Interviewer: A tryptophan sits in this site on a methyltransferase type 11 domain-containing protein from Streptomycetaceae.

The target sequence is: MYDTKAHAYSFGPVAAQYQAARPSYPDALFDELERLTGRPLAGADALDVGAGTGIATRLLAGRGARVVAVEPSEGMAAVLREVSPGIPVVKATGDELPFHDASVDLVTYAQAFHWTDPERSIPEAVRVLRPGGALAVWWNVKDLQVPWLAAQQERLRAALPSYQHTGRGNSRPEALTASGLEVRTARLRWQRTIPVDQLVDDLTSRSYFAVLEPEQRAPVLAAEREALLAEFPDGLVVEPYQLDVFVLPRP

The starting minibinder, 87 residues long, is: MKDVEEFIKDAKEFFKEVDKDLKNNPDKLEEILRRTDEYIDEFKDIRREEYKKPDSDLSYDIYEKFYDIYDYLLELREYVKNRIKRQ

Predicted structure:
Amino acid sequence: MYDTKAHAYSFGPVAAQYQAARPSYPDALFDELERLTGRPLAGADALDVGAGTGIATRLLAGRGARVVAVEPSEGMAAVLREVSPGIPVVKATGDELPFHDASVDLVTYAQAFHWTDPERSIPEAVRVLRPGGALAVWWNVKDLQVPWLAAQQERLRAALPSYQHTGRGNSRPEALTASGLEVRTARLRWQRTIPVDQLVDDLTSRSYFAVLEPEQRAPVLAAEREALLAEFPDGLVVEPYQLDVFVLPRP
Amino acid sequence: MKDVEEFIKDAKEFFKEVDKDLKNNPDKLEEILRRTDEYIDEFKDIRREEYKKPDSDLSYDIYEKFYDIYDYLLELREYVKNRIKRQ
Repeated sequence: MYDTKAHAYSFGPVAAQYQAARPSYPDALFDELERLTGRPLAGADALDVGAGTGIATRLLAGRGARVVAVEPSEGMAAVLREVSPGIPVVKATGDELPFHDASVDLVTYAQAFHWTDPERSIPEAVRVLRPGGALAVWWNVKDLQVPWLAAQQERLRAALPSYQHTGRGNSRPEALTASGLEVRTARLRWQRTIPVDQLVDDLTSRSYFAVLEPEQRAPVLAAEREALLAEFPDGLVVEPYQLDVFVLPRP
Repeated sequence: MKDVEEFIKDAKEFFKEVDKDLKNNPDKLEEILRRTDEYIDEFKDIRREEYKKPDSDLSYDIYEKFYDIYDYLLELREYVKNRIKRQ
């Protein structure tokens, strides 16, 4: 029998990425989707477009939706298939959906709509939706109304002047509101508790800090770690989120 | 055309130039905007070619970086547009 350590390493790619996985979503999100669409998720035919590794895909399926994941990236789709073996995956983008007209009840973009060309993706979503179905888009961003997080942003901007162009995450709802379709919205607040070192690792691996040279970012992130530990002496950060939800019914 | 990893490398150098120019050369905003738009267009071209591949051996973290760079380019474009508008 082979060494248990060797077995642990054979799960390396999926296991190593688990800590970097995006936060899950609260149950309240899916309650709001049902309220805003006016329809239950249970029994709905849904496309989760830009599904990535399938976090939202699995949660929709857990609510009883018949979900198909739509993901153009083979690296992401492979992880999705591995962790969600019962959920079909179709390799495509939202700009050109390989589904028949009026064939689904719900099209979702969880943190993914900004990757599309809205002049193509919105008409494609409308095309595949049945009358009375809906396009649902959401972004989960840090809640900058929370004082420690606002203070963190100010420290980072002061230390790295070019960080100032890093806005409130990747939320890009303008094409939805300019689409000419009815837009129903909701805003939810939720939180997770993570170790300070995980928060620093998230900063290091994502967005602007990921493109800096290590010698540029290391002193800034070291100082930020110290500031966070002064604020959170037990080393656990309550990380606040704002979920912005947009639901566009198909007429 | 660059592949995904070449694009990531080139984008990293571009961001270094932008950081330097925002600190030292505020008269380069129009050039920064034009180059940002070029990188956005190049991202879209590379993404389209990557999607055509039936098999890709790029790791999860490379895809994450590729997509993160696009998000940053969109943020930078809006920031620079707003700075130009205020002039």

How does the binder meet that tryptophan?

Designer: Binder F43, Y67 and Y70, from helices 2 and 3, gather against it at target position W115. Every structure and binding effect here is a computational prediction, with no experimental measurement behind it.

Interviewer: The first binder mutant combines L58A and E64G. What happens?

Designer: Loop residue L58 grazes target G75, and E64 in helix 3 grazes target R22 and M76. Predicted affinity falls, and the mutant cannot be placed reliably. Glycine may loosen the helix while removing a negative charge near the arginine. The start remains the incumbent, the best design so far.

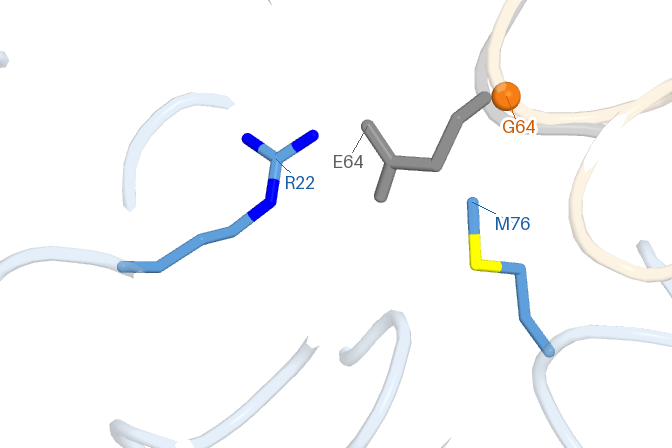
E64G near target R22 and M76, with the old side chain gray, the new one orange and target residues blue. Here and below, any dashes link polar atoms that lie close in one sampled model; a bond that most other predictions lack is treated as absent in the text.

Interviewer: What about L22I with P54F?

Designer: L22 in helix 1 rests on target S162, while loop residue P54 skims target E74 and K91. The pair is predicted to weaken binding. No dependable pose emerges, so the cause is unclear, though losing proline could make the loop floppier.

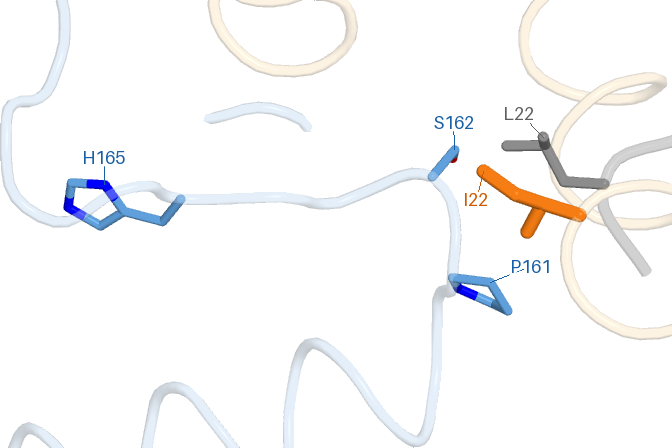
L22I beside target P161, S162 and H165.

Interviewer: And F15W with E64Y?

Designer: F15 in helix 1 leans on target V211, and E64 lightly contacts target R22 and M76. Predicted affinity is lower. The binding geometry is uncertain; perhaps the larger rings fit poorly, or the glutamate is again missed.

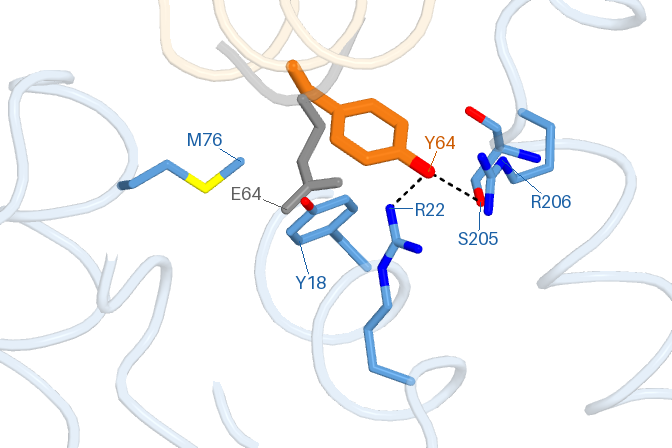
E64Y among target Y18, R22 and M76.

Interviewer: How do E13Y and L58F fare?

Designer: E13 in helix 1 has no lasting target contact, and L58 only brushes target G75. These substitutions are predicted to destabilize the complex. Without a trustworthy pose, contacts cannot explain why.

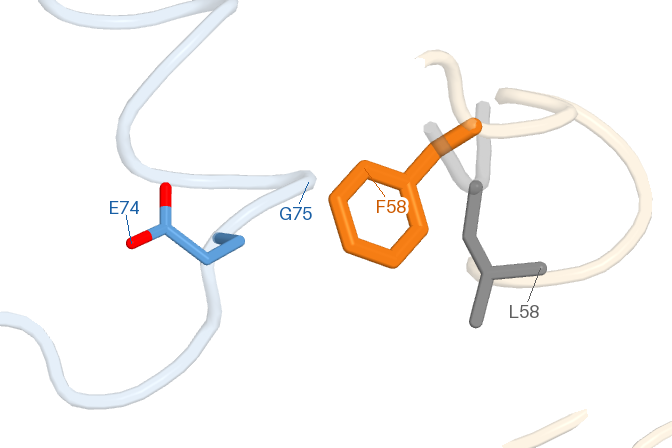
L58F near target E74 and G75.

Interviewer: What do K23I and Y60D do?

Designer: K23 in helix 1 touches target P161, and Y60 in helix 3 lies against target T53 and M76. Predicted affinity falls sharply. The mutant's placement is unresolved, but a short, charged aspartate is probably a poor replacement for a ring against methionine.

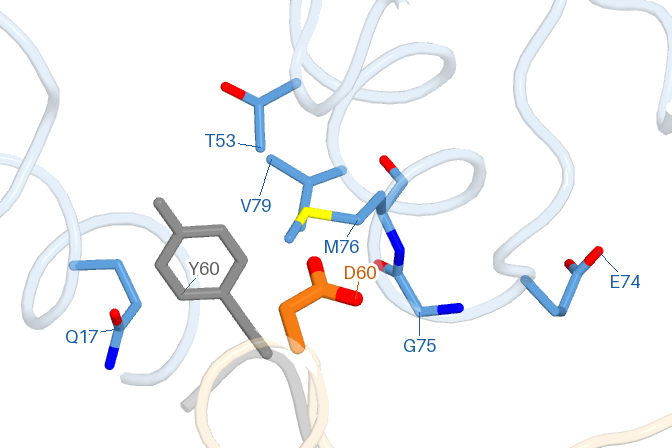
Y60D laid onto the earlier design's pose, near target T53, M76 and V79.

Interviewer: Suppose helix 3 takes D68H, Y72F and E75L.

Designer: D68 skims target S205, R206 and S207. Y72 hydrogen-bonds to target H165 and contacts it and Y208, while E75 rests on target T166. Predicted affinity is much lower, with no reliable pose. Stripping polar groups from beside these polar loops may be responsible.

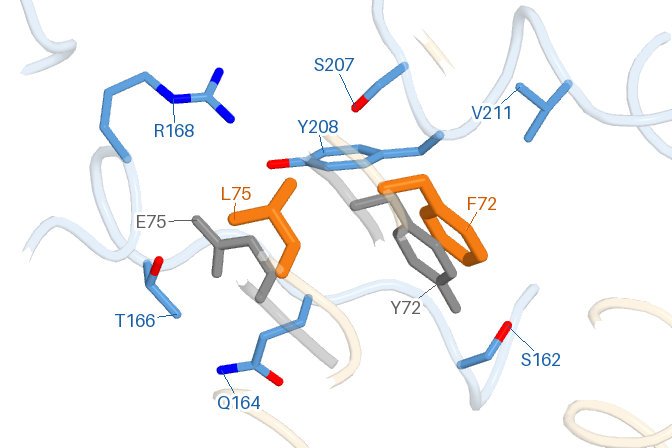
E75L and Y72F near target T166, S207 and Y208.

Interviewer: What about Y51A with Y67K?

Designer: Y51 in helix 2 sits against target P72 and T93, and Y67 against target W115. Predicted affinity rises greatly, making this mutant the incumbent. A51 touches target P72 and A92, and K67 still lies along the tryptophan. Binder K44 gains a hydrogen bond to the backbone of target T116 and contacts with T116 and D117, although some interactions vanish, including binder R47's bond to the target W115 backbone. Shedding bulky rings may let the helices settle better, but neither substitution can be credited alone.

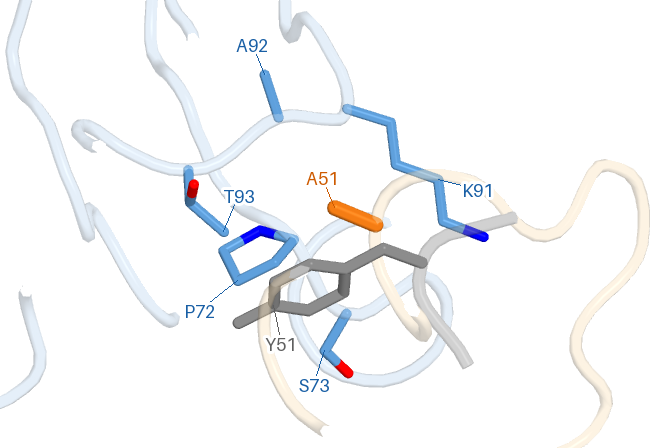
Y51A beside target P72, A92 and T93.

Interviewer: On that background, what do R47Y and E75Q do?

Designer: R47 in helix 2 contacts target P72, T93 and W115. E75 now touches target H165 and hydrogen-bonds to the side chain and backbone of target T166. The mutant is predicted to weaken binding. Y47 keeps the arginine's neighbors, but Q75 trades its bonds for contact with target Q164, and binder K44 loses its hold. The missing hydrogen bonds plausibly outweigh gains elsewhere.

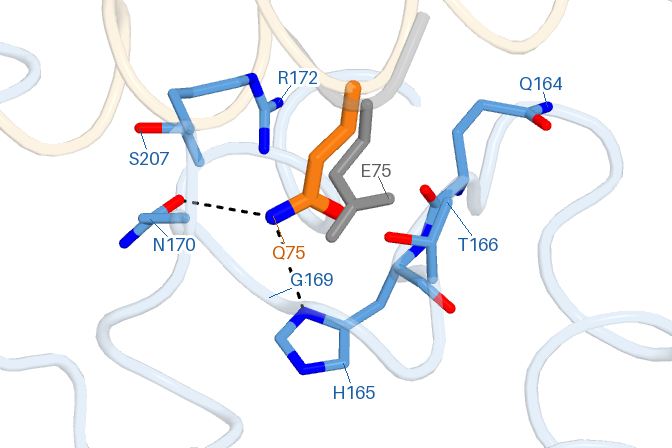
E75Q near target Q164, H165 and T166.

Interviewer: And R47Y with D61E and E78D?

Designer: R47 starts with those same neighbors. In helix 3, D61 has no steady partner, while E78 touches target T166 and forms a salt bridge with target R168. Predicted affinity is higher, and all three substitutions carry forward. Y47 lies against target P72, T93 and W115, E61 stays unengaged, and D78 pairs with both target R168 and R172. The ring may suit the proline and tryptophan, and the shorter acid the arginines. Since R47Y appears in both mutants, suspicion for the previous loss shifts toward E75Q.

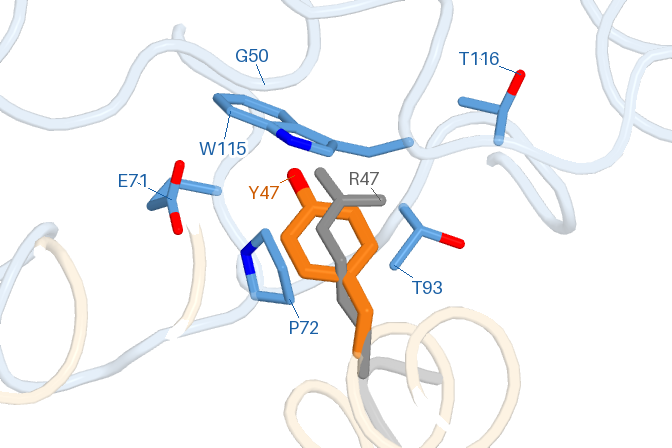
R47Y among target P72, T93 and W115.

Interviewer: What happens with Y60D and E75L together?

Designer: Y60 now nestles against target Y18, M76 and V79. E75 contacts target H165 and hydrogen-bonds to target T166 and G169. The combination is predicted to destabilize the complex severely. No pose is dependable, but aspartate presumably gives up hydrophobic packing, and leucine's side chain cannot make hydrogen bonds.

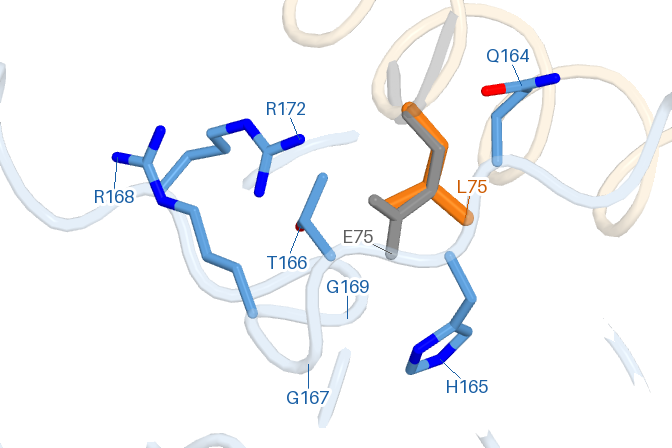
E75L laid onto the earlier design's pose, near target H165, T166 and G169.

Interviewer: How about K44S, Y47W and Y70T?

Designer: K44 bonds to the target T116 backbone, and Y47 contacts target P72, T93 and W115. Y70 rests on target H114 and W115, bonding to the histidine's backbone. Predicted affinity falls. S44 disengages, W47 touches target P72 and S73, and T70 keeps only target W115. The smaller residues probably lack reach, while the bigger ring may not fit the tyrosine's niche.

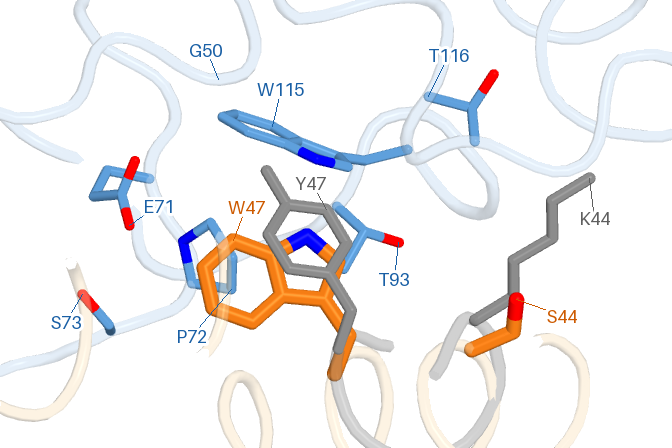
Y47W and K44S near target P72, S73, W115 and T116.

Interviewer: What follows from F43L, R48L and L74Y?

Designer: In helix 2, F43 touches target W115, and R48 forms a salt bridge with target D95, though near the like-charged target R120. L74 in helix 3 contacts target H114 and R172. This mutant is predicted to weaken binding greatly, and its placement is uncertain. A lost aromatic contact, a lost charge pair or crowding by tyrosine could each contribute.

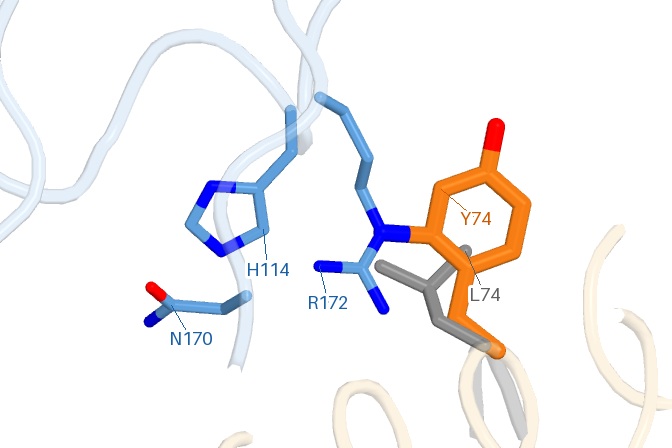
L74Y beside target H114, N170 and R172.

Interviewer: And D68H with L74G?

Designer: D68 now forms a salt bridge with target R206 and hydrogen bonds with target S207. L74 lies against target H114 and R172, its backbone bonding to the arginine. Predicted affinity is lower. H68 still touches target R206 and S207 and bonds to the target S205 backbone, but the salt bridge is gone. G74 retains only its backbone bond. Losing both charge pairing and leucine packing is the likely cost.

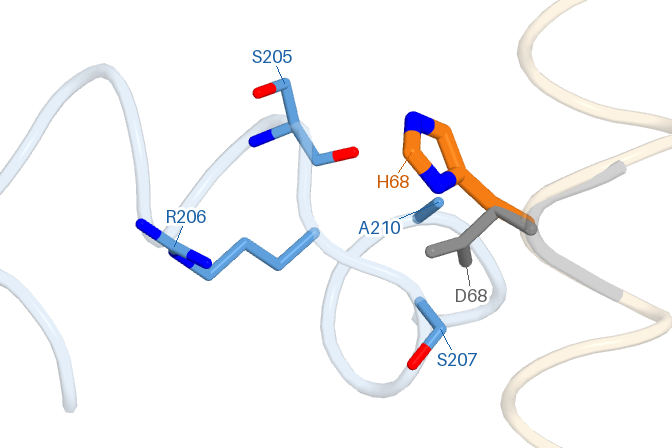
D68H near target S205, R206 and S207.

Interviewer: What do Y63F and Y70F do?

Designer: Y63 in helix 3 contacts target S73, G75 and M76. Y70 touches target H114 and W115, with its bond to the histidine's backbone. The pair is predicted to strengthen binding, and this mutant becomes the incumbent. F63 meets target P72, S73 and M76, while F70 keeps both neighbors without the bond. These spots may favor plain hydrophobic rings. Binder D55 also leaves target E74, possibly easing repulsion, though it loses a salt bridge with target K91.

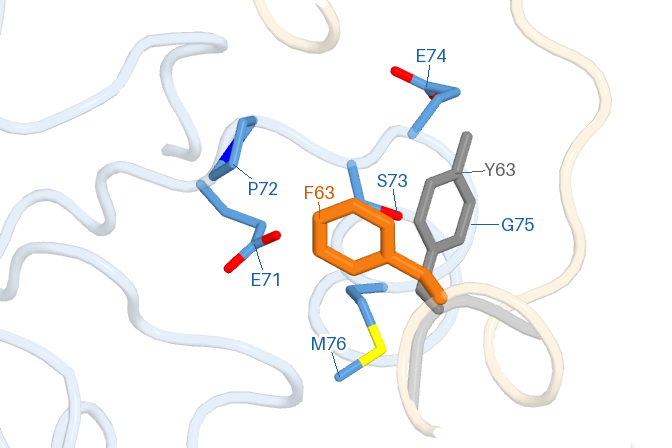
Y63F among target P72, S73 and M76.

Interviewer: How does K65M with E75Q fare?

Designer: K65 in helix 3 just grazes target A210, whereas E75 hydrogen-bonds to target H165, T166 and G169. Predicted affinity falls steeply, and no convincing pose results. Glutamine is about glutamate's size, so the acid's charge and ability to accept hydrogen bonds may be what is missed, although K65M could share the blame.

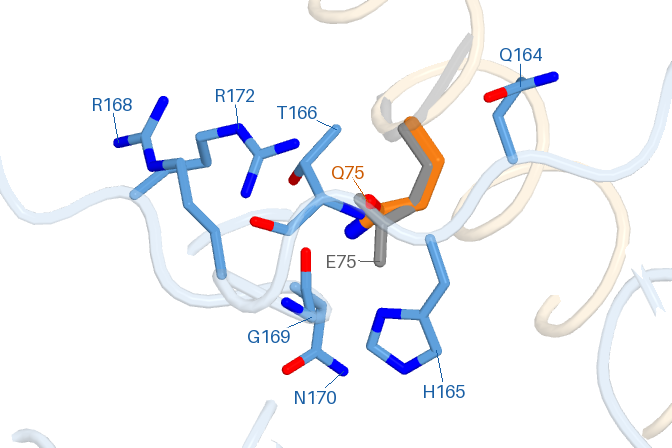
E75Q laid onto the earlier design's pose, near target H165, T166 and G169.

Interviewer: What about I69S, Y72H and E75Q?

Designer: I69 in helix 3 contacts target V211. Y72 leans on target Y208 and bonds to the target S162 backbone, and E75 holds the network just described. The trio is predicted to destabilize the complex. S69 merely brushes target S207, H72 bonds to that serine while staying against target Y208, and Q75 bonds to that tyrosine. These new bonds probably fail to repay the lost network and hydrophobic contact.

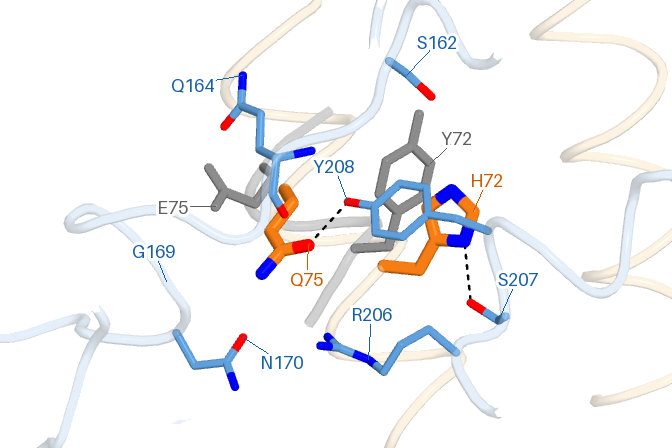
E75Q and Y72H near target S162, S207 and Y208.

Interviewer: Which design is best overall?

Designer: The incumbent carrying R47Y, Y51A, D61E, Y63F, Y67K, Y70F and E78D. Its predicted affinity is far higher than the start's, and its interface is modelled with confidence.

Its sequence is: MKDVEEFIKDAKEFFKEVDKDLKNNPDKLEEILRRTDEYIDEFKDIYREEAKKPDSDLSYEIFEKFKDIFDYLLELRDYVKNRIKRQ

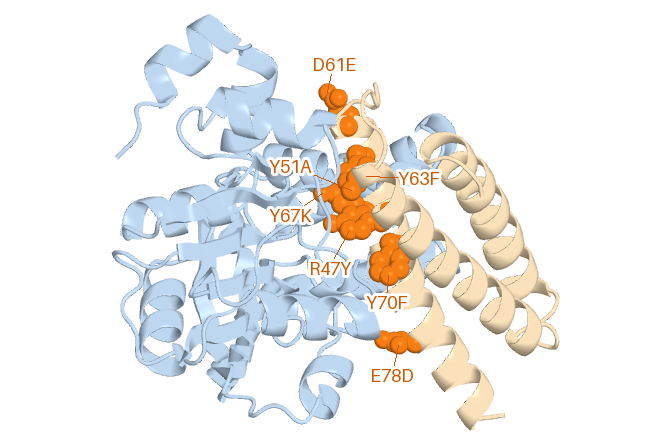
The whole final complex, with the target pale blue, the binder pale orange and side chains that differ from the start as orange spheres.

Interviewer: So what does this target want from a binder?

Designer: Substitutions always come in groups here, so individual preferences are inferences. The predictions favor surrounding target W115 with rings at binder F43, Y47 and F70, plus the long chain of K67. They favor a small residue at binder position 51 beside target P72, aromatic Y60 and F63 against target M76, and aliphatic I69 and L74 against target V211 and H114 respectively.

Around that packing, they favor matched polar partners: binder K44 at the target T116 backbone, R48 at target D95, E64 at target R22 and D78 at target R168 and R172. Glutamate at binder position 75 stands out, bonding to target H165, T166 and G169; every mutant replacing it has lower predicted affinity. The predictions also argue against aspartate at binder position 60, glycine at 64 or 74, and extra bulk such as tryptophan at 47 or tyrosine at 74.